User: The target is shikimate kinase from Mobiluncus mulieris, and the binder is an 85-residue minibinder.

Target sequence: MMASHLALVSLPGAHLVDLARLLGERSGWPVIEVHEAADLLKADLTQPGIWVLPSNILETPVANRVEEFQVEGGRLIFVSMTWEDSWKAATAGMAPHESGLPWRATYRQLARERMRCLRKLADSEVSGNGTLAEVADRIEAEFGGKPV

Starting binder: MKLKLTKEERREALRLAENNLKRAGKSKPAKAARKLLKKREKKPISDEDIARALFLALFAAGSEDFKNPVVASIFRKVDREAKKE

In silico complex, binder last:
Amino acid sequence: MMASHLALVSLPGAHLVDLARLLGERSGWPVIEVHEAADLLKADLTQPGIWVLPSNILETPVANRVEEFQVEGGRLIFVSMTWEDSWKAATAGMAPHESGLPWRATYRQLARERMRCLRKLADSEVSGNGTLAEVADRIEAEFGGKPV
Amino acid sequence: MKLKLTKEERREALRLAENNLKRAGKSKPAKAARKLLKKREKKPISDEDIARALFLALFAAGSEDFKNPVVASIFRKVDREAKKE
Repeated sequence: MMASHLALVSLPGAHLVDLARLLGERSGWPVIEVHEAADLLKADLTQPGIWVLPSNILETPVANRVEEFQVEGGRLIFVSMTWEDSWKAATAGMAPHESGLPWRATYRQLARERMRCLRKLADSEVSGNGTLAEVADRIEAEFGGKPV
Repeated sequence: MKLKLTKEERREALRLAENNLKRAGKSKPAKAARKLLKKREKKPISDEDIARALFLALFAAGSEDFKNPVVASIFRKVDREAKKE
């Protein structure tokens, strides 16, 4: 039986809403988008669904609400991506094939720090490489055979 | 870098950086952005520092404002000026 509380988190640009919609379509669970971290303060943490968390969620005053989500039976999944792919997605509006923004090294450092925080708290880490269907398959395999 | 923002770009960048920092936590990028903006208390802030503060604030807040056309215009200008060096 699959858990009914899944939370997806990643670096910027991971297309988590699209992934959550696919998982929701397959499972029948609603998609719950948390657009800003502060919205988690008022959220019903017991609500079943595929939750999408903002990338900065563990770096805000509401980080403890993620832990409360886990205590309530929720599973936090870090959908991993390289900092390079995240940088490309974050700079896509700037013609990124030509981008040489002077802050690429800073982004690398910040993204790596964020990844360490996400890995430390997440219940599972699933590669975000490949198609949405492939990533969804990995998530479903991770929860296959585990009682809810 | 010889970045030159229009008056409107400076105002919008500062507004967006400040708004995003209101909901950002105490992370390193948030602290760095606040420190850059605090320079305004002693001397006029450079356009490069404004753009950098905006960049850091957007990352710190997990912001959708990266998609904002004014933000994109500013960062395209930064990219072009950086490539001249």

What does the site look like?

Reply: It spans a helical stretch of the target bearing W87, G93 and M94, a loop running through L101, P102 and W103, and a helix bearing Y107, L110, E113 and R114. The target's polar loop residues H35, E36 and N56 also belong to it. All structures here are computed, and every gain, loss or tie in binding is a prediction rather than a measurement.

User: Call the best design so far the parent. What happens to binding if we go with A to G at binder position 60?

Reply: It is predicted to weaken. In the parent, A60 in helix 3 makes a backbone hydrogen bond to the target's N56, while the glycine candidate has no reliable modelled placement. Glycine could make the same bond, so its flexibility may be unsettling the helix.

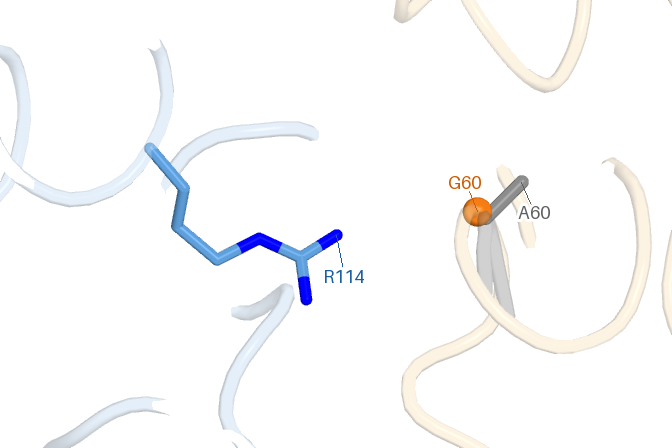
A to G at position 60 near the target's R114, with the old side chain gray, the new one orange and target residues blue. These views use one predicted model apiece and draw its polar contacts as dashes; the text counts only contacts that most of the models share.

User: P to E at position 29: keep or toss, binding-wise?

Reply: Toss; predicted binding is much worse. P29 in helix 2 rests against the target's L110, and with glutamate the model cannot dock the binder confidently. A flexible, charged side chain is probably a poor substitute for a rigid nonpolar ring beside leucine.

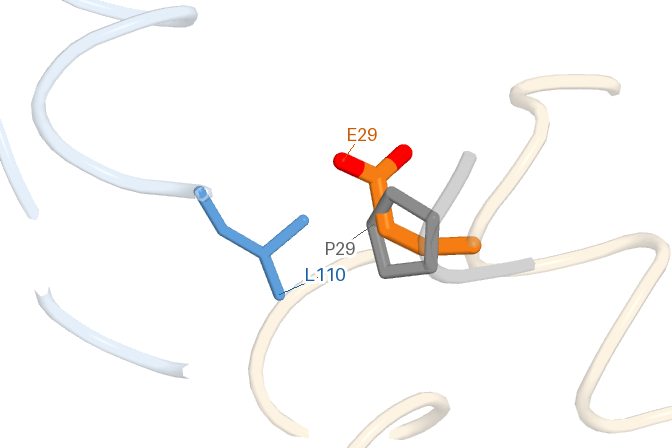
P to E at position 29, with the target's L110.

User: Could R to E at position 52 cost the binder some of its grip?

Reply: No, the predicted grip tightens, and this candidate becomes the parent. Both side chains lie against the target's W103 from helix 3. Elsewhere, the binder's K28 and A82 stop packing against the target's E113 and P102, respectively. The contacts don't explain the gain, though the reversed charge may suit the surroundings better.

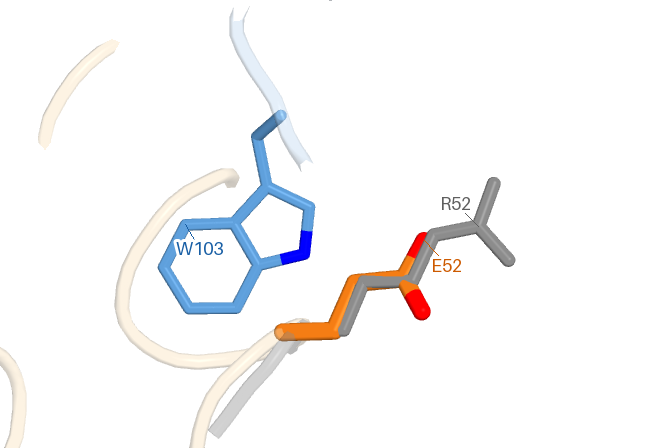
R to E at position 52, with the target's W103.

User: Will the target be bound less tightly after K to A at position 83?

Reply: No, about equally tightly in the prediction, so the parent stays. K83 in helix 4 only grazes the target's E98 and G100, and alanine just brushes its H97. There seems to be little here to lose.

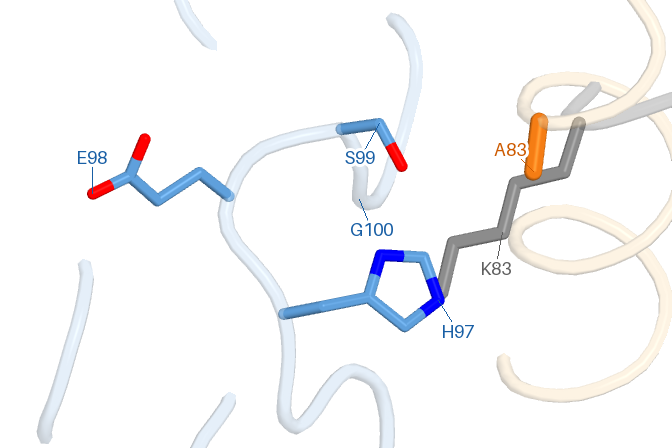
K to A at position 83, with the target's H97 through G100.

User: Does R to K at position 76 strengthen the binder's hold?

Reply: No, computed binding stays roughly where it is, and arginine remains. From helix 4, R76 hydrogen-bonds to the backbone of the target's G93 and packs against its M94. Lysine gives up the bond but keeps the packing, which suggests the bond is dispensable.

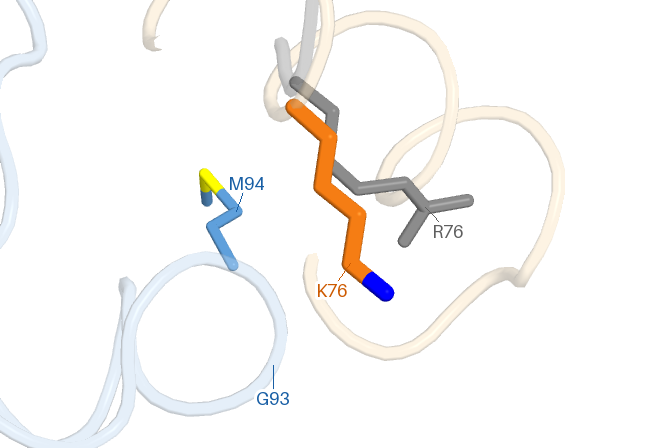
R to K at position 76, with the target's G93 and M94.

User: Is F to L at position 59 likely to hurt the interaction?

Reply: Yes, it is predicted to hurt badly. F59 in helix 3 nestles among the target's Y107, L110, A111 and R114, with a backbone hydrogen bond to R114. Leucine retains only Y107 and L110, apparently too small to fill the space. The binder also loses K28's salt bridge to the target's E113 and D79's hydrogen bond to the target's L101 backbone.

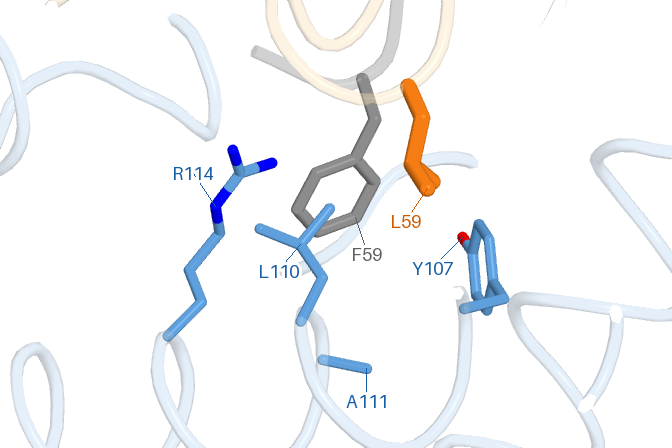
F to L at position 59, with the target's Y107, L110, A111 and R114.

User: What happens if we go with F to W at position 66?

Reply: Predicted binding improves, so W66 joins E52 in the parent. F66, in the loop after helix 3, only skims the target's A90 and M94, whereas tryptophan packs against M94. The larger ring plausibly covers more of the methionine, outweighing the loss of the bond between the binder's D79 and the target's L101 backbone.

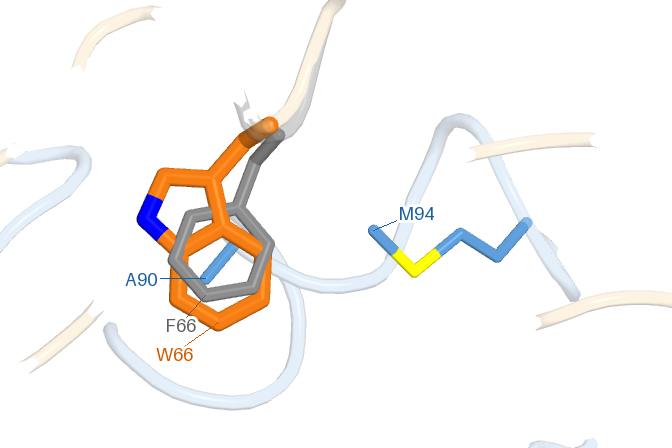
F to W at position 66, with the target's A90 and M94.

User: F to T at position 59: keep or toss?

Reply: Toss; modelled binding drops sharply. Threonine keeps the backbone bond to the target's R114 and still meets Y107 and L110, but no longer packs against A111 or R114. The wider interface shifts: the binder's K28 loses its salt bridge and A51 leaves the target's W103, while F55 reaches the target's T106 and several backbone bonds rearrange. The new contacts seemingly cannot make up for the missing ring.

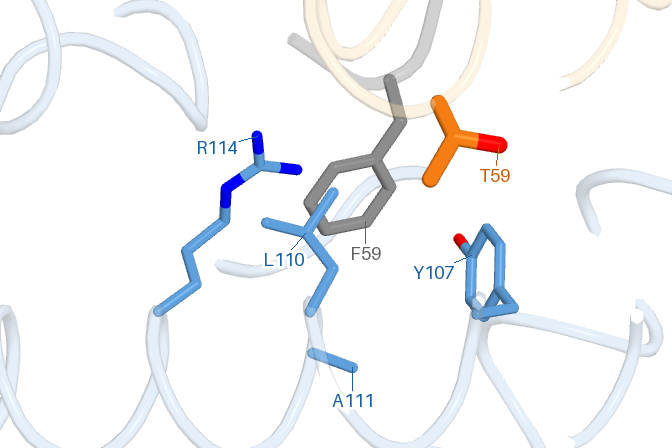
F to T at position 59, with the target's Y107, L110, A111 and R114.

User: Could R to H at position 76 cost some grip?

Reply: Yes, the grip is expected to loosen. Histidine loses the bond to the target's G93 and makes only glancing contact with its M94 and P96. Since lysine does without that bond at no clear cost, the likelier problem is losing the long side chain that lies along M94.

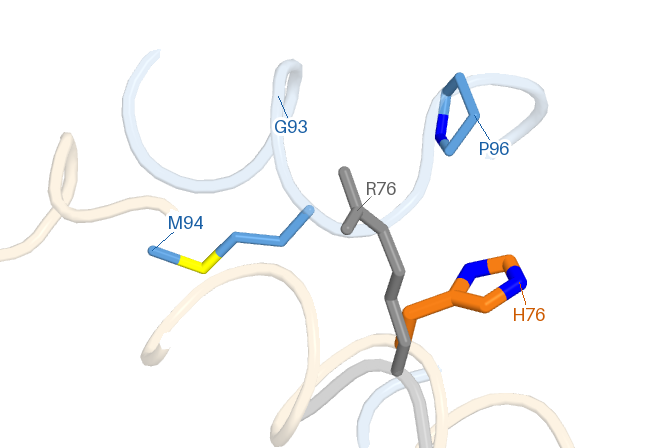
R to H at position 76, with the target's G93, M94 and P96.

User: With W66 now in the parent, will the target be bound less tightly after F to L at position 59?

Reply: Yes, far less tightly, the prediction says. This time the backbone bond to the target's R114 survives, but packing against A111 and R114 disappears again, as does the binder's K28 salt bridge. Keeping the backbone bond therefore appears insufficient.

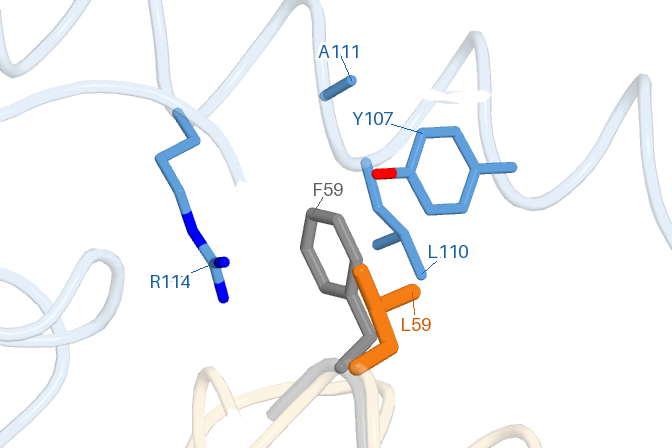
F to L at position 59, shown with the target's Y107, L110, A111 and R114.

User: Does E to I at position 52 strengthen the hold?

Reply: No, predicted binding gets much weaker. E52 lies against the target's W103, but the isoleucine candidate yields no trustworthy bound arrangement. A hydrophobic residue might seem a natural partner for tryptophan, yet this position may need a polar tip or an unbranched stem.

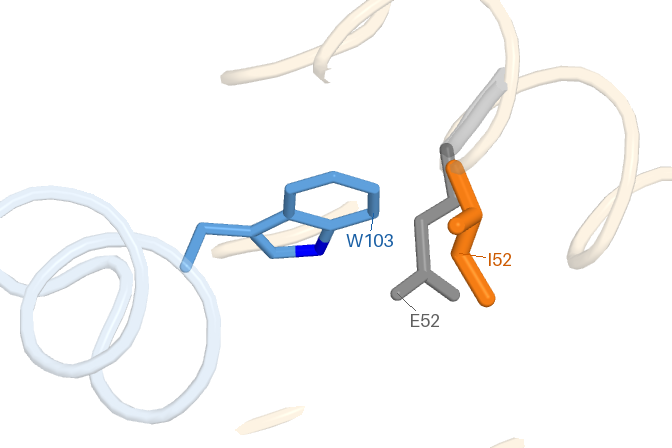
E to I at position 52, with the target's W103.

User: Is E to H at the same position likely to hurt?

Reply: Yes, the prediction is that it hurts. Histidine still packs against the target's W103, and the binder's K83 gains contact with the target's H97. With arginine, histidine and glutamate all meeting W103, that contact cannot explain their order; glutamate's negative charge may be the advantage.

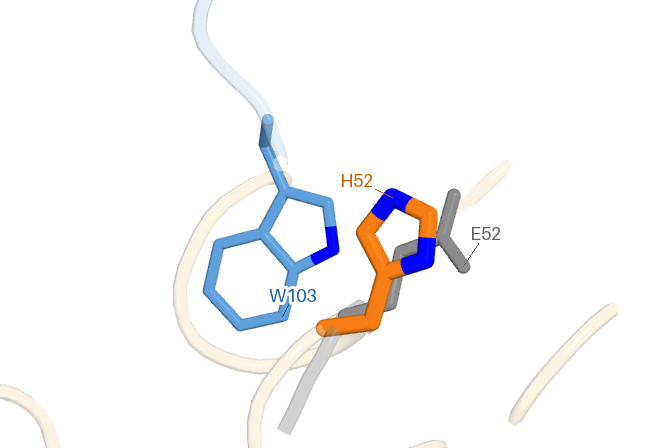
E to H at position 52, with the target's W103.

User: What happens if we go with L to R at position 56?

Reply: Computed binding becomes far weaker. L56 in helix 3 lightly touches the target's T106 and L110. Arginine only brushes T106, while the binder's D79 regains its bond to the target's L101 backbone. Such small changes hardly account for the drop. Perhaps leucine supports the binder's fold, or a positive charge is unwelcome beside this nonpolar patch.

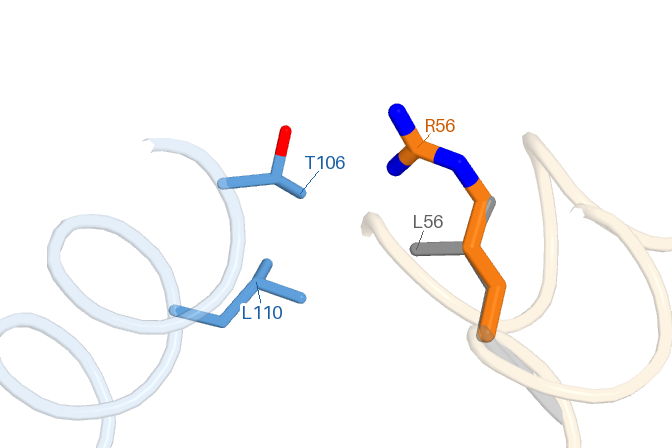
L to R at position 56, with the target's T106 and L110.

User: R to F at position 23: keep or toss?

Reply: Toss; binding worsens in the prediction. R23 in helix 1 packs against the target's E36 and forms a salt bridge with it. Phenylalanine touches the target's A38 instead, and that small nonpolar contact is probably a poor trade for the charge pair.

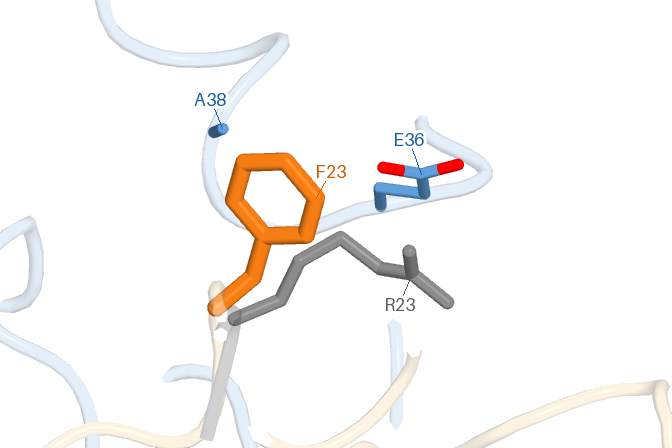
R to F at position 23, with the target's E36 and A38.

User: Could A to I at position 72 cost some grip?

Reply: No, the modelled grip tightens, and I72 is carried into the parent. In helix 4, both alanine and isoleucine make only faint contact with the target's G93 and M94, so the contacts leave the gain unexplained. Extra nonpolar bulk might steady the binder near the methionine.

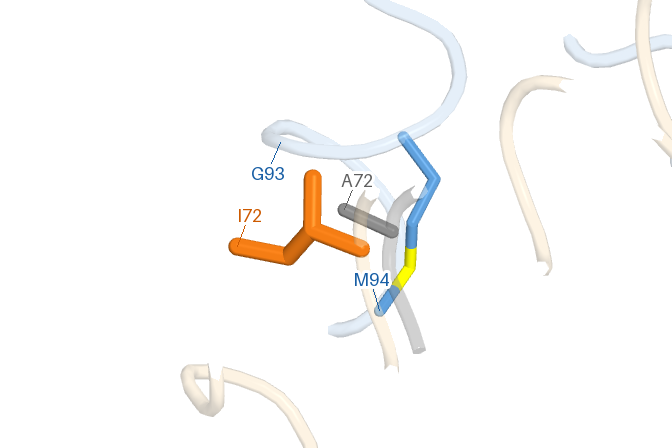
A to I at position 72, with the target's G93 and M94.

User: Will the target be bound less tightly after A to S at position 51?

Reply: No, predicted binding is about the same, so alanine stays. Either small residue sits against the target's W103 from helix 3. The binder's F55 picks up the target's T106, and W66 picks up its Y107, without evident benefit.

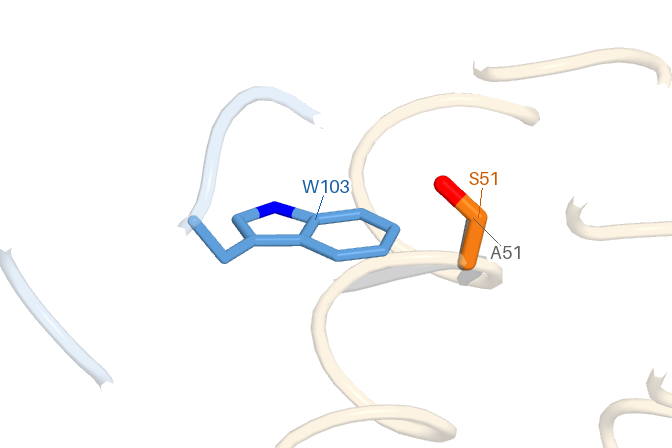
A to S at position 51, with the target's W103.

User: Does F to Y at position 59 strengthen the hold?

Reply: No, binding is predicted to weaken. Tyrosine keeps phenylalanine's contacts with the target's Y107, L110 and R114, reaches P12 and adds a hydrogen bond to the L110 backbone. However, it loses A111, and the binder's E64 loses its hydrogen bond to the target's H35. Making room for the hydroxyl may displace the ring, although the penalty is milder than with leucine or threonine.

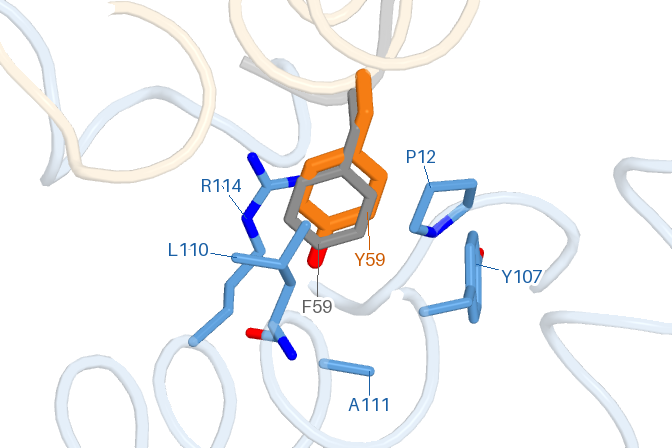
F to Y at position 59, with the target's P12, Y107, L110, A111 and R114.

User: Which design comes out best overall?

Reply: The one with three mutations: R to E at position 52, F to W at position 66 and A to I at position 72. Its predicted binding is far better than the starting binder's, and its interface is modelled with confidence.

Final binder: MKLKLTKEERREALRLAENNLKRAGKSKPAKAARKLLKKREKKPISDEDIAEALFLALFAAGSEDWKNPVVISIFRKVDREAKKE

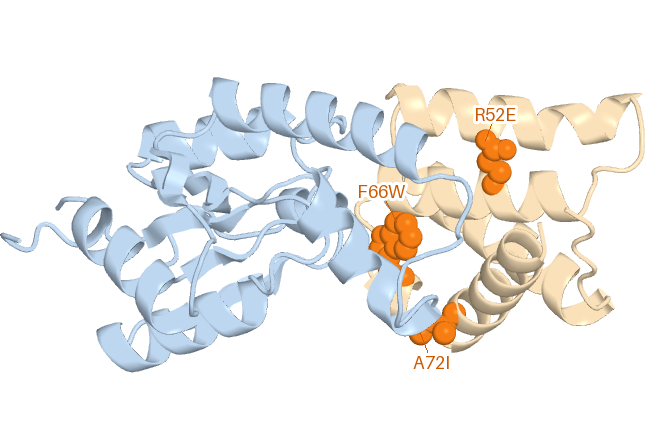
The final complex, with the target pale blue, the binder pale orange and the side chains that differ from the start as orange spheres.

User: So what does this target want from a binder?

Reply: The predictions favor a nonpolar center built on helix 3. Binder position 59 needs phenylalanine against the target's Y107, L110, A111 and R114; every replacement tried loses A111 and fares worse. The binder's F55, F75 and V78 gather around the target's W103, though no mutation tests them. Beside that tryptophan, glutamate does best at position 52, and either alanine or serine serves at 51.

Near the target's M94, the predictions favor a long side chain at 76, arginine or lysine, along with tryptophan at 66 and isoleucine at 72, although the last two are not prominent contacts in the final model. Around the edge, the binder's R23 pairs with the target's E36 and K28 with its E113, while position 83 tolerates alanine.

The changes to avoid, by these predictions, are shrinking the side chain at 59 or adding a hydroxyl to its ring, putting glutamate in place of P29 or arginine in place of L56, and using isoleucine or histidine at 52, histidine at 76, phenylalanine at 23 or glycine at 60.